# Side-chain changes in a nanobody against an SMI1/KNR4 family protein

The target was an SMI1/KNR4 family protein from Lachnospiraceae.

Target sequence: MENICWKYVSPLKEKSAVDVLEIKYHYPLPDDLKKCILEYNAGVPSPCLFDFGENKNKVFGGLLSYNIDDLDNIYDFVALFENQDKSGLSMLPFGIDPAGNFICLKNEKIVFYDHETERAILICDTFTQFLEMLHD

Starting nanobody, numbered sequentially along the chain: QVQLQESGGGLVQPGGSLRLSCAASGDLSRFYFLGWYRQSPGKQRELVATINRRGIKFHVYSVKGRFTISRENAKNAWYLQMNSLKPEDTGVYYCHALSLGLRNSWGQGTQVTVSS

The two are predicted to dock like this:
């Protein structure tokens, strides 16, 4: 986290906004991600590129916003990941890339969701590790 | 469904400038991201620059300071101003849009050649 400059932050209008989403979808966030959202909601990191496996120079386009009125708010996307039986989420999107793929929480790990193939691919184990992977 | 058409490519000497334009057949408010990608011979298509609905721009390091993405909602268009062109900028440039509903739209491509 120390090496990341967060730009274009849209401060949360309500400090409870993350709690509201956690309760609605029964999907608690890890402390490191939640702290980052509370401080840098909708922020765009610099550096923002990451690699995993053979995938190089993928873009972390920024955190999705928890402000319902923001143009990039999480509620535009979270329904895409609801289980068909409405029992909860298969994964929680927290970031988006310019091509419409997502960086998500799944089973407490960080995954890349390719929206064209509908496949989730492991990036790393924690949000802190994910931020440490970001490069120029 | 949305159609994109690039223009403004061509041949230019090193140090020169070009301005690429992308015209969309529909309203730009429907897109989360607008962008420019390029593809050099024998390489994969790579991101050059994006601009999102909030107007936040991203440029890859190799073009930062030389290229500038911009958008003009009234004309349903966005642009790539390319200054201080180098031979390594040579390639086919594609405009790109990510719509609401997560659909990707691509233009046909326009050739940019920077002669050494």

All structures and effects on binding were computed, not measured.

## Y32K

Y32K merited a look because it greatly impaired predicted binding. In CDR1, Y32 had hydrogen-bonded to target D76 and rested against target F77. The lysine mutant could not be placed reliably on the target, so loss of those contacts was only a possible cause. The starting design remained the running best.

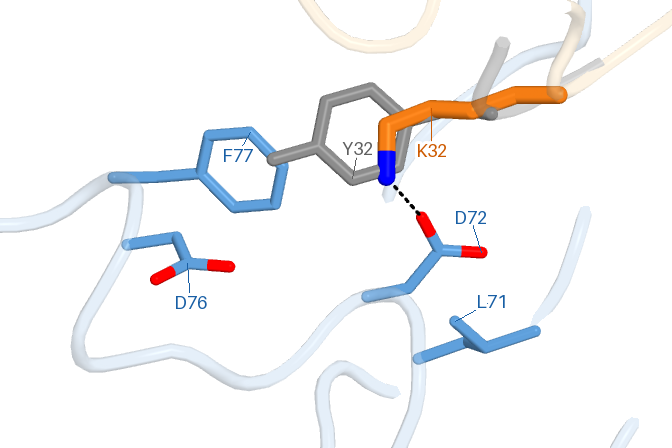
Y32K beside target L71, D72, D76 and F77, with the old side chain in gray, the new one in orange and target residues in blue. Dashes in these pictures mark polar contacts in a single prediction; a bond that most other predictions lack is treated as absent in the text.

## Y32R

On this prediction, Y32R would make binding much stronger. Arginine kept the contact with target F77 and formed salt bridges to target D72 and D76, while binder R53 replaced R54 as another partner of D72. Given the lysine result, the broad, flat guanidinium group probably mattered beyond its charge. Y32R was carried forward.

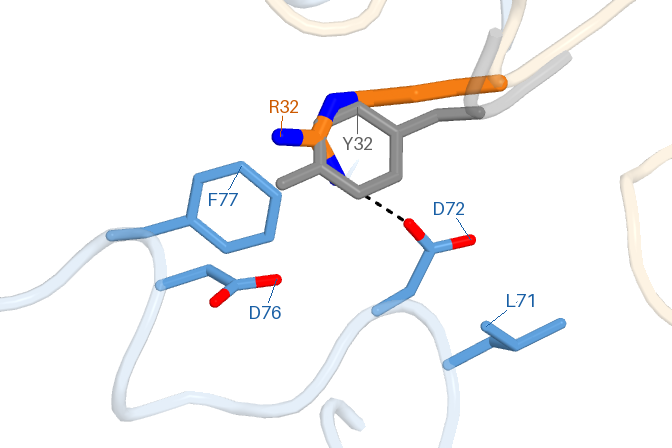
Y32R with target L71, D72, D76 and F77.

## F58D

In mutant F58D, predicted binding was sharply diminished. F58 in CDR2 had lain against target C48, L49 and V59, whereas aspartate only grazed C48. Binder F33 also lost contact with target D97. A short, charged side chain appeared ill suited to this nonpolar patch, and F58 was kept.

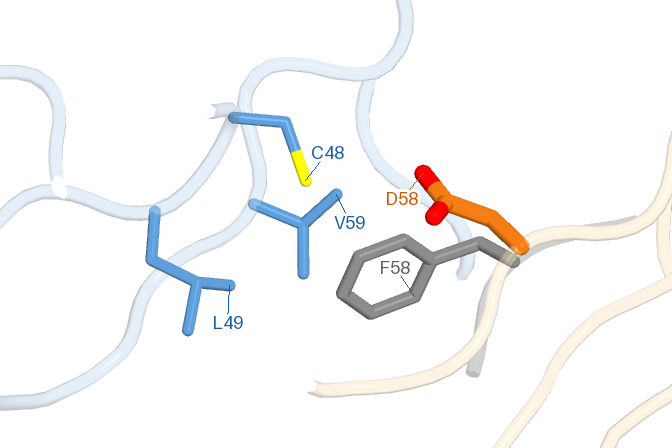
F58D with target C48, L49 and V59.

## N104L

The computed verdict on N104L was reduced binding. N104 in CDR3 had touched target A99 and hydrogen-bonded to its backbone and to target E116. Leucine preserved the packing but, lacking polar side-chain atoms, made neither bond, which probably explained the decline. The change was dropped.

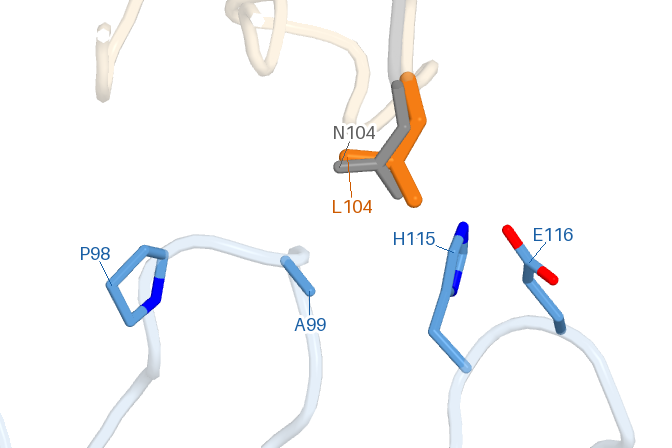
N104L with target P98, A99, H115 and E116.

## N104G

As long as N104G was included, the binder was expected to fall far short of the running best. Glycine removed the side chain that had engaged target A99 and E116, and no dependable binding mode emerged. Lost packing or added backbone flexibility may have made it costlier than leucine. It was not adopted.

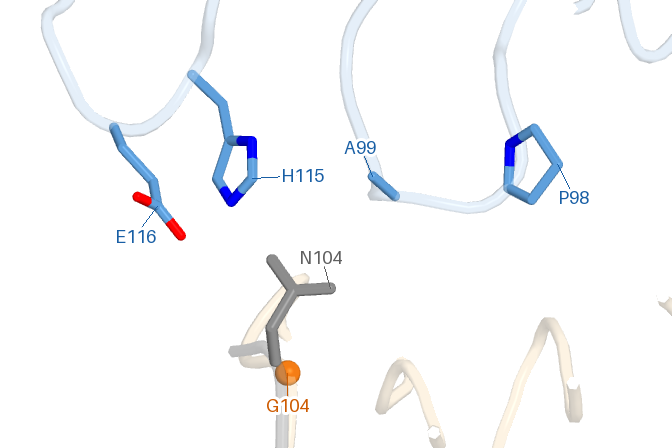
N104G with target P98, A99, H115 and E116.

## H96N

H96N was worth noting because it severely impaired modelled binding. H96 in CDR3 had only brushed target P98, and the mutant's placement was uncertain, so the contacts did not explain the loss. Histidine, which may have supported the loop's shape, was retained.

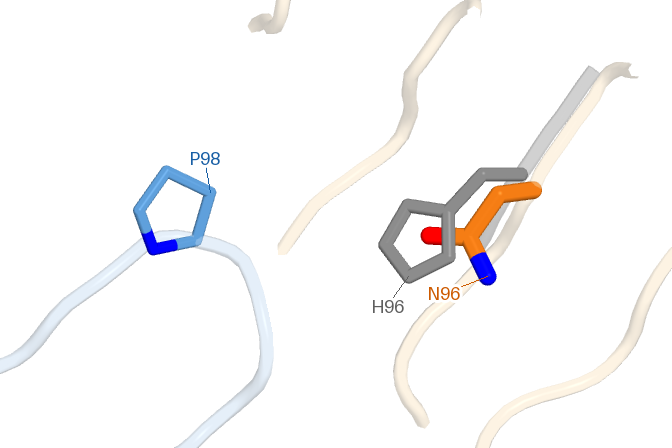
H96N with target P98.

## N104Q

According to the prediction, N104Q would make binding stronger. Glutamine gave up the hydrogen bond to the target A99 backbone but still touched A99 and bonded to target E116. Binder R53 gained a hydrogen bond to the target L71 backbone, and binder L98 reached target P98. The longer amide may have let the interface settle while holding E116. N104Q joined Y32R in the running best.

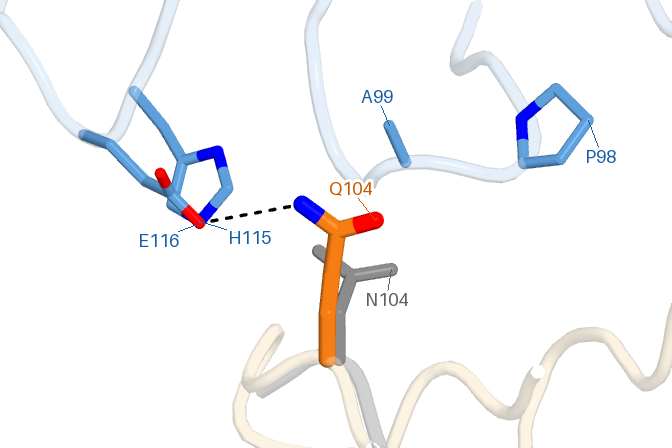
N104Q with target P98, A99, H115 and E116.

## F58Y

Mutant F58Y showed greatly diminished binding in the prediction. Phenylalanine had contacted target V44, C48, V59 and G61, whereas tyrosine met C48 and L49. The backbone hydrogen bond between binder L102 and target H115 also disappeared. The added hydroxyl seemed to displace the ring from its nonpolar seat, and the change was discarded.

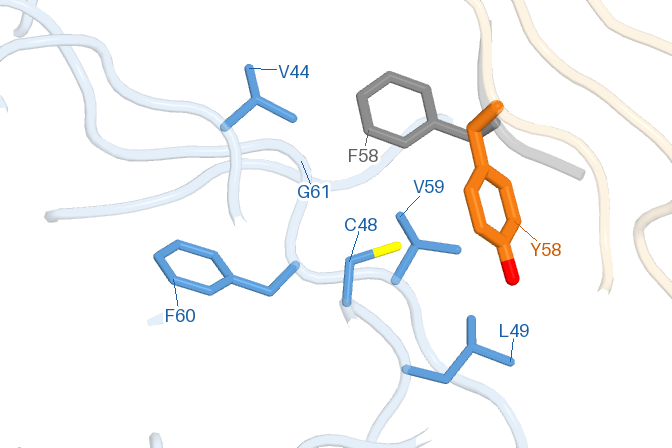
F58Y with target V44, C48, L49, V59, F60 and G61.

## R54S

The verdict on R54S was a large reduction in predicted binding. R54 in CDR2 had hydrogen-bonded to the target backbone at Y8 and A42. Serine, presumably too short to span that gap, made only glancing contact with target L71, and binder R53 lost its bond to the L71 backbone. R54 stayed.

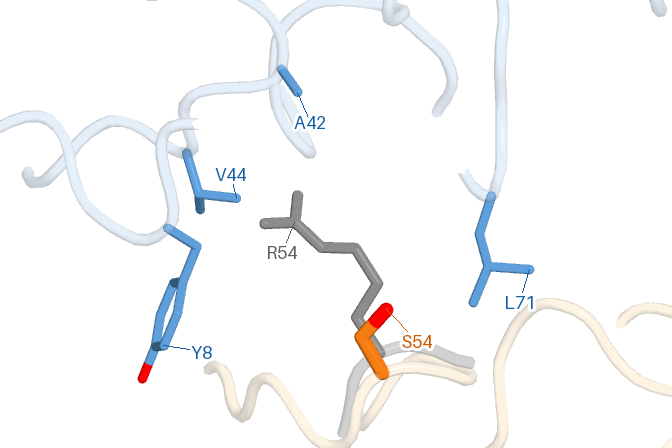
R54S with target Y8, A42, V44 and L71.

## G101T

With G101T included, the binder was expected to track the running best closely. Neither residue at this CDR3 position made lasting contact with the target. Binder R53 lost its hydrogen bond to the target L71 backbone, suggesting that this bond contributed little. The change was not carried forward.

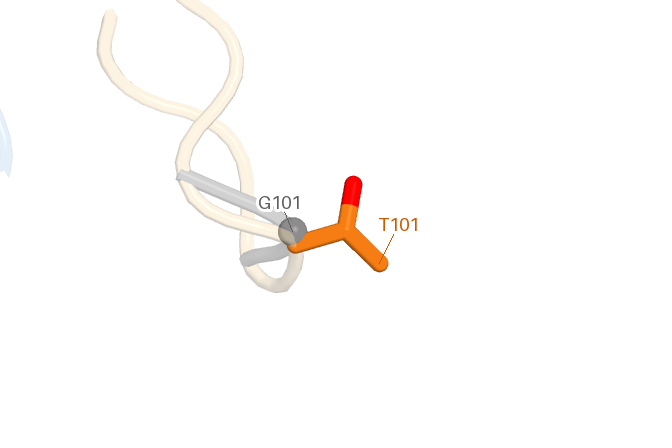
G101T, with no target residue near enough to be drawn.

## L98R

L98R deserved attention because it greatly impaired computed binding. L98 in CDR3 had nestled against target P98, A99 and G100, and the mutant gave no trustworthy arrangement of the complex. That compact, uncharged stretch probably could not accommodate a long, charged side chain. Leucine was kept.

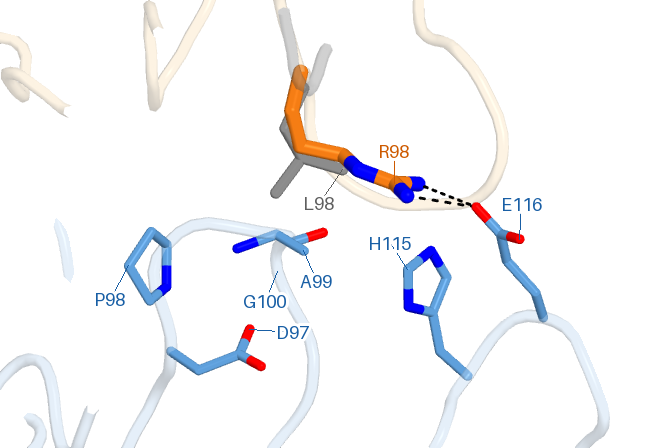
L98R with target D97, P98, A99, G100, H115 and E116.

## F33E

As modelled, F33E would make binding much weaker. F33 in CDR1 had covered target I96, D97 and P98. The mutant could not be positioned with confidence, but losing the ring and bringing a negative charge near D97 were both plausible penalties. The running best was unchanged.

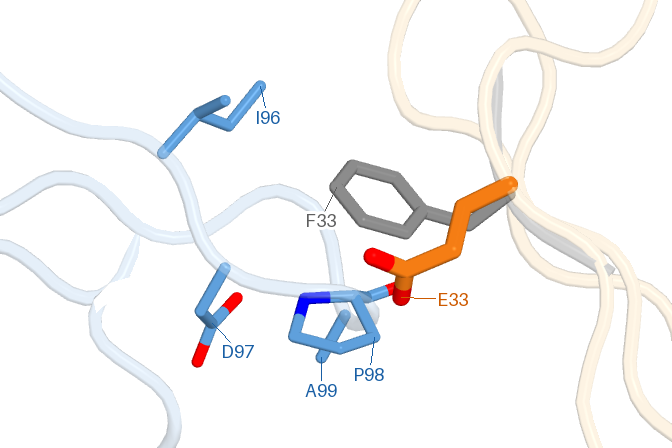
F33E laid onto the earlier design's pose, with target I96, D97, P98 and A99.

## K57E

In mutant K57E, predicted binding was enhanced. Neither side chain at this CDR2 position touched the target consistently. Binder L102 gained contact with target F77, while binder R53 lost its bond to the target L71 backbone. These shifts did not clearly explain the gain, which may have been indirect. K57E was carried forward with Y32R and N104Q.

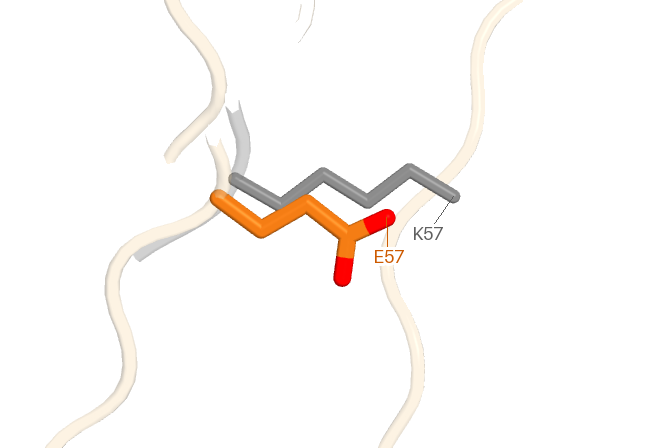
K57E, with no target residue near enough to be drawn.

## R53K

The modelled verdict on R53K was reduced binding. Lysine kept this CDR2 position against target L71 but lost the salt bridge to target D72. Because the charge was unchanged, the bridge seemed to depend on arginine's reach and hydrogen-bonding geometry. R53 was retained.

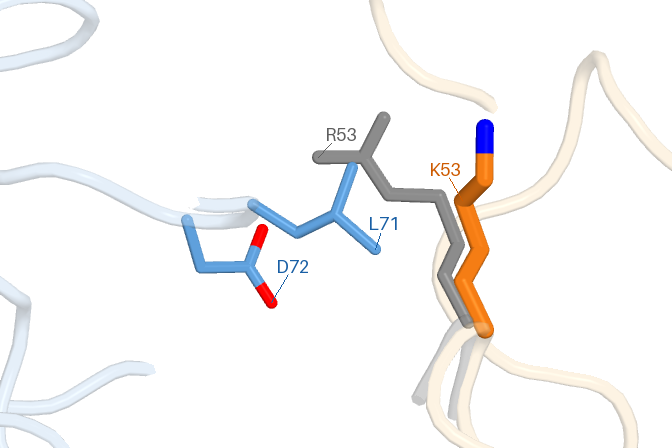
R53K with target L71 and D72.

## L98G

As long as it carried L98G, the binder was predicted to trail the running best by a wide margin. Packing against target P98, A99 and G100 shrank to a faint touch on P98. Binder R54 lost its links to target A42 and L71, and binder L102 left target F77. New contacts from binder R32, F33 and V60 to target D72, I96 and L49, respectively, evidently did not compensate. The change was dropped.

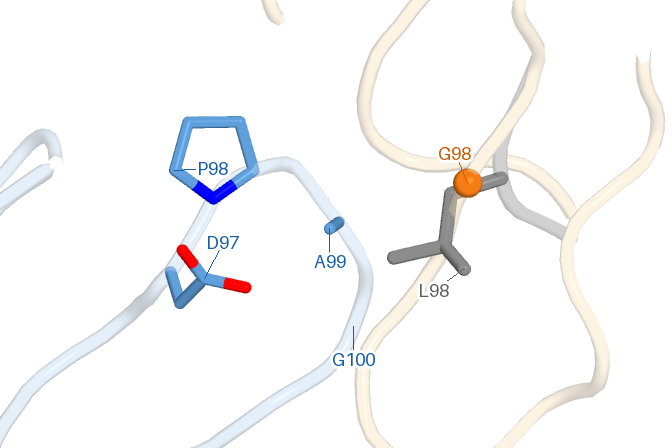
L98G with target D97, P98, A99 and G100.

## L102F

L102F was worth a look because it sharply impaired predicted binding. Like leucine, the new CDR3 residue touched target F77 and F102 and made a backbone hydrogen bond to target H115. It also packed against target L80, I96 and H115. These added contacts did not explain the loss, although the larger ring may have crowded the site. Leucine stayed.

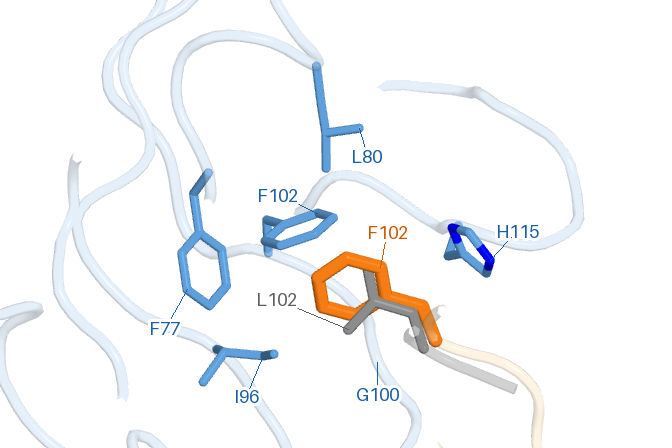
Binder change L102F with target F77, L80, I96, G100, F102 and H115.

## F33L

On this prediction, F33L would make binding far weaker. F33 had rested on target D97 and P98, and no reliable complex emerged with leucine. Together with F33E, this suggested a need for the aromatic face, which often pairs well with proline, beyond hydrophobicity alone. F33 was kept.

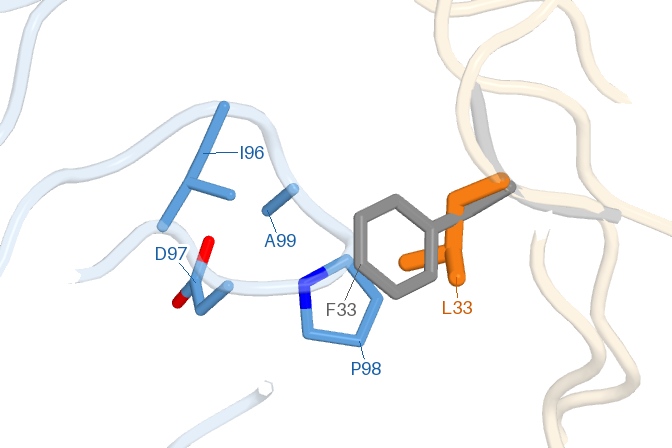
F33L laid onto the earlier design's pose, with target I96, D97, P98 and A99.

## F58M

Mutant F58M showed diminished computed binding. Methionine held target C48 and G61 but lost V44 and V59, although binder F33 and H96 gained packing against target I96 and P98, respectively. It cost less than aspartate or tyrosine had, consistent with a nonpolar site best filled by phenylalanine. The change was not adopted.

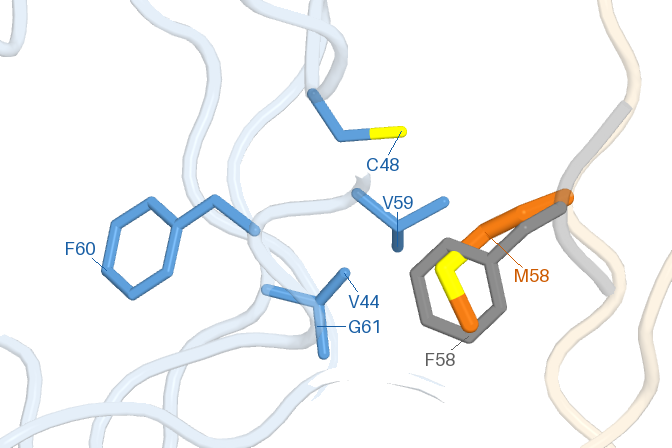
F58M with target V44, C48, V59, F60 and G61.

## Y32R, K57E and N104Q together

The overall best design carried Y32R, K57E and N104Q. It was predicted to bind far better than the starting nanobody, and its interface was modelled with confidence.

Final sequence: QVQLQESGGGLVQPGGSLRLSCAASGDLSRFRFLGWYRQSPGKQRELVATINRRGIEFHVYSVKGRFTISRENAKNAWYLQMNSLKPEDTGVYYCHALSLGLRQSWGQGTQVTVSS

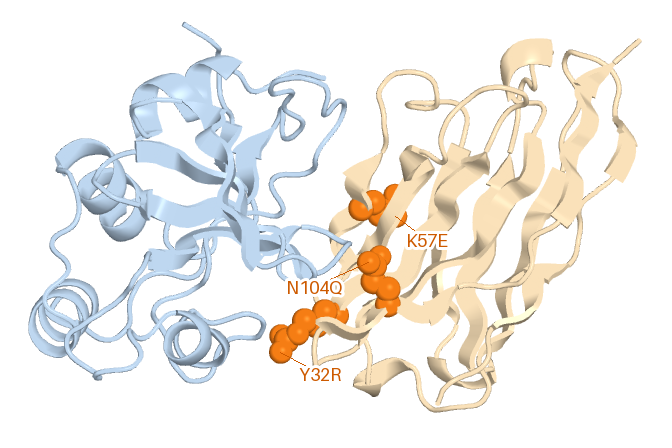
The whole final complex, with the target in pale blue, the binder in pale orange and the side chains changed by Y32R, K57E and N104Q as orange spheres.

The predictions favored a binder with arginines at 32 and 53, facing the acidic region around target D72, and another at 54, reaching the target backbone at Y8 and A42. They favored phenylalanine at 33, over target D97 and P98, and at 58, against target V44, C48, V59 and G61. In CDR3, leucine suited position 98, along target P98 to G100, and position 102, beside target F77 and F102. Position 104 did best with an amide able to bond to target E116, preferably glutamine. Binder H96 and E57 were also preferred, despite little or no direct contact.

The predictions argued against placing charges at 33, 58 or 98, shortening the side chains at 54, 98 or 104, and enlarging the one at 102. Even lysine for arginine at 53, or tyrosine for phenylalanine at 58, reduced expected binding, suggesting that this target selected for side-chain shape as well as chemical class.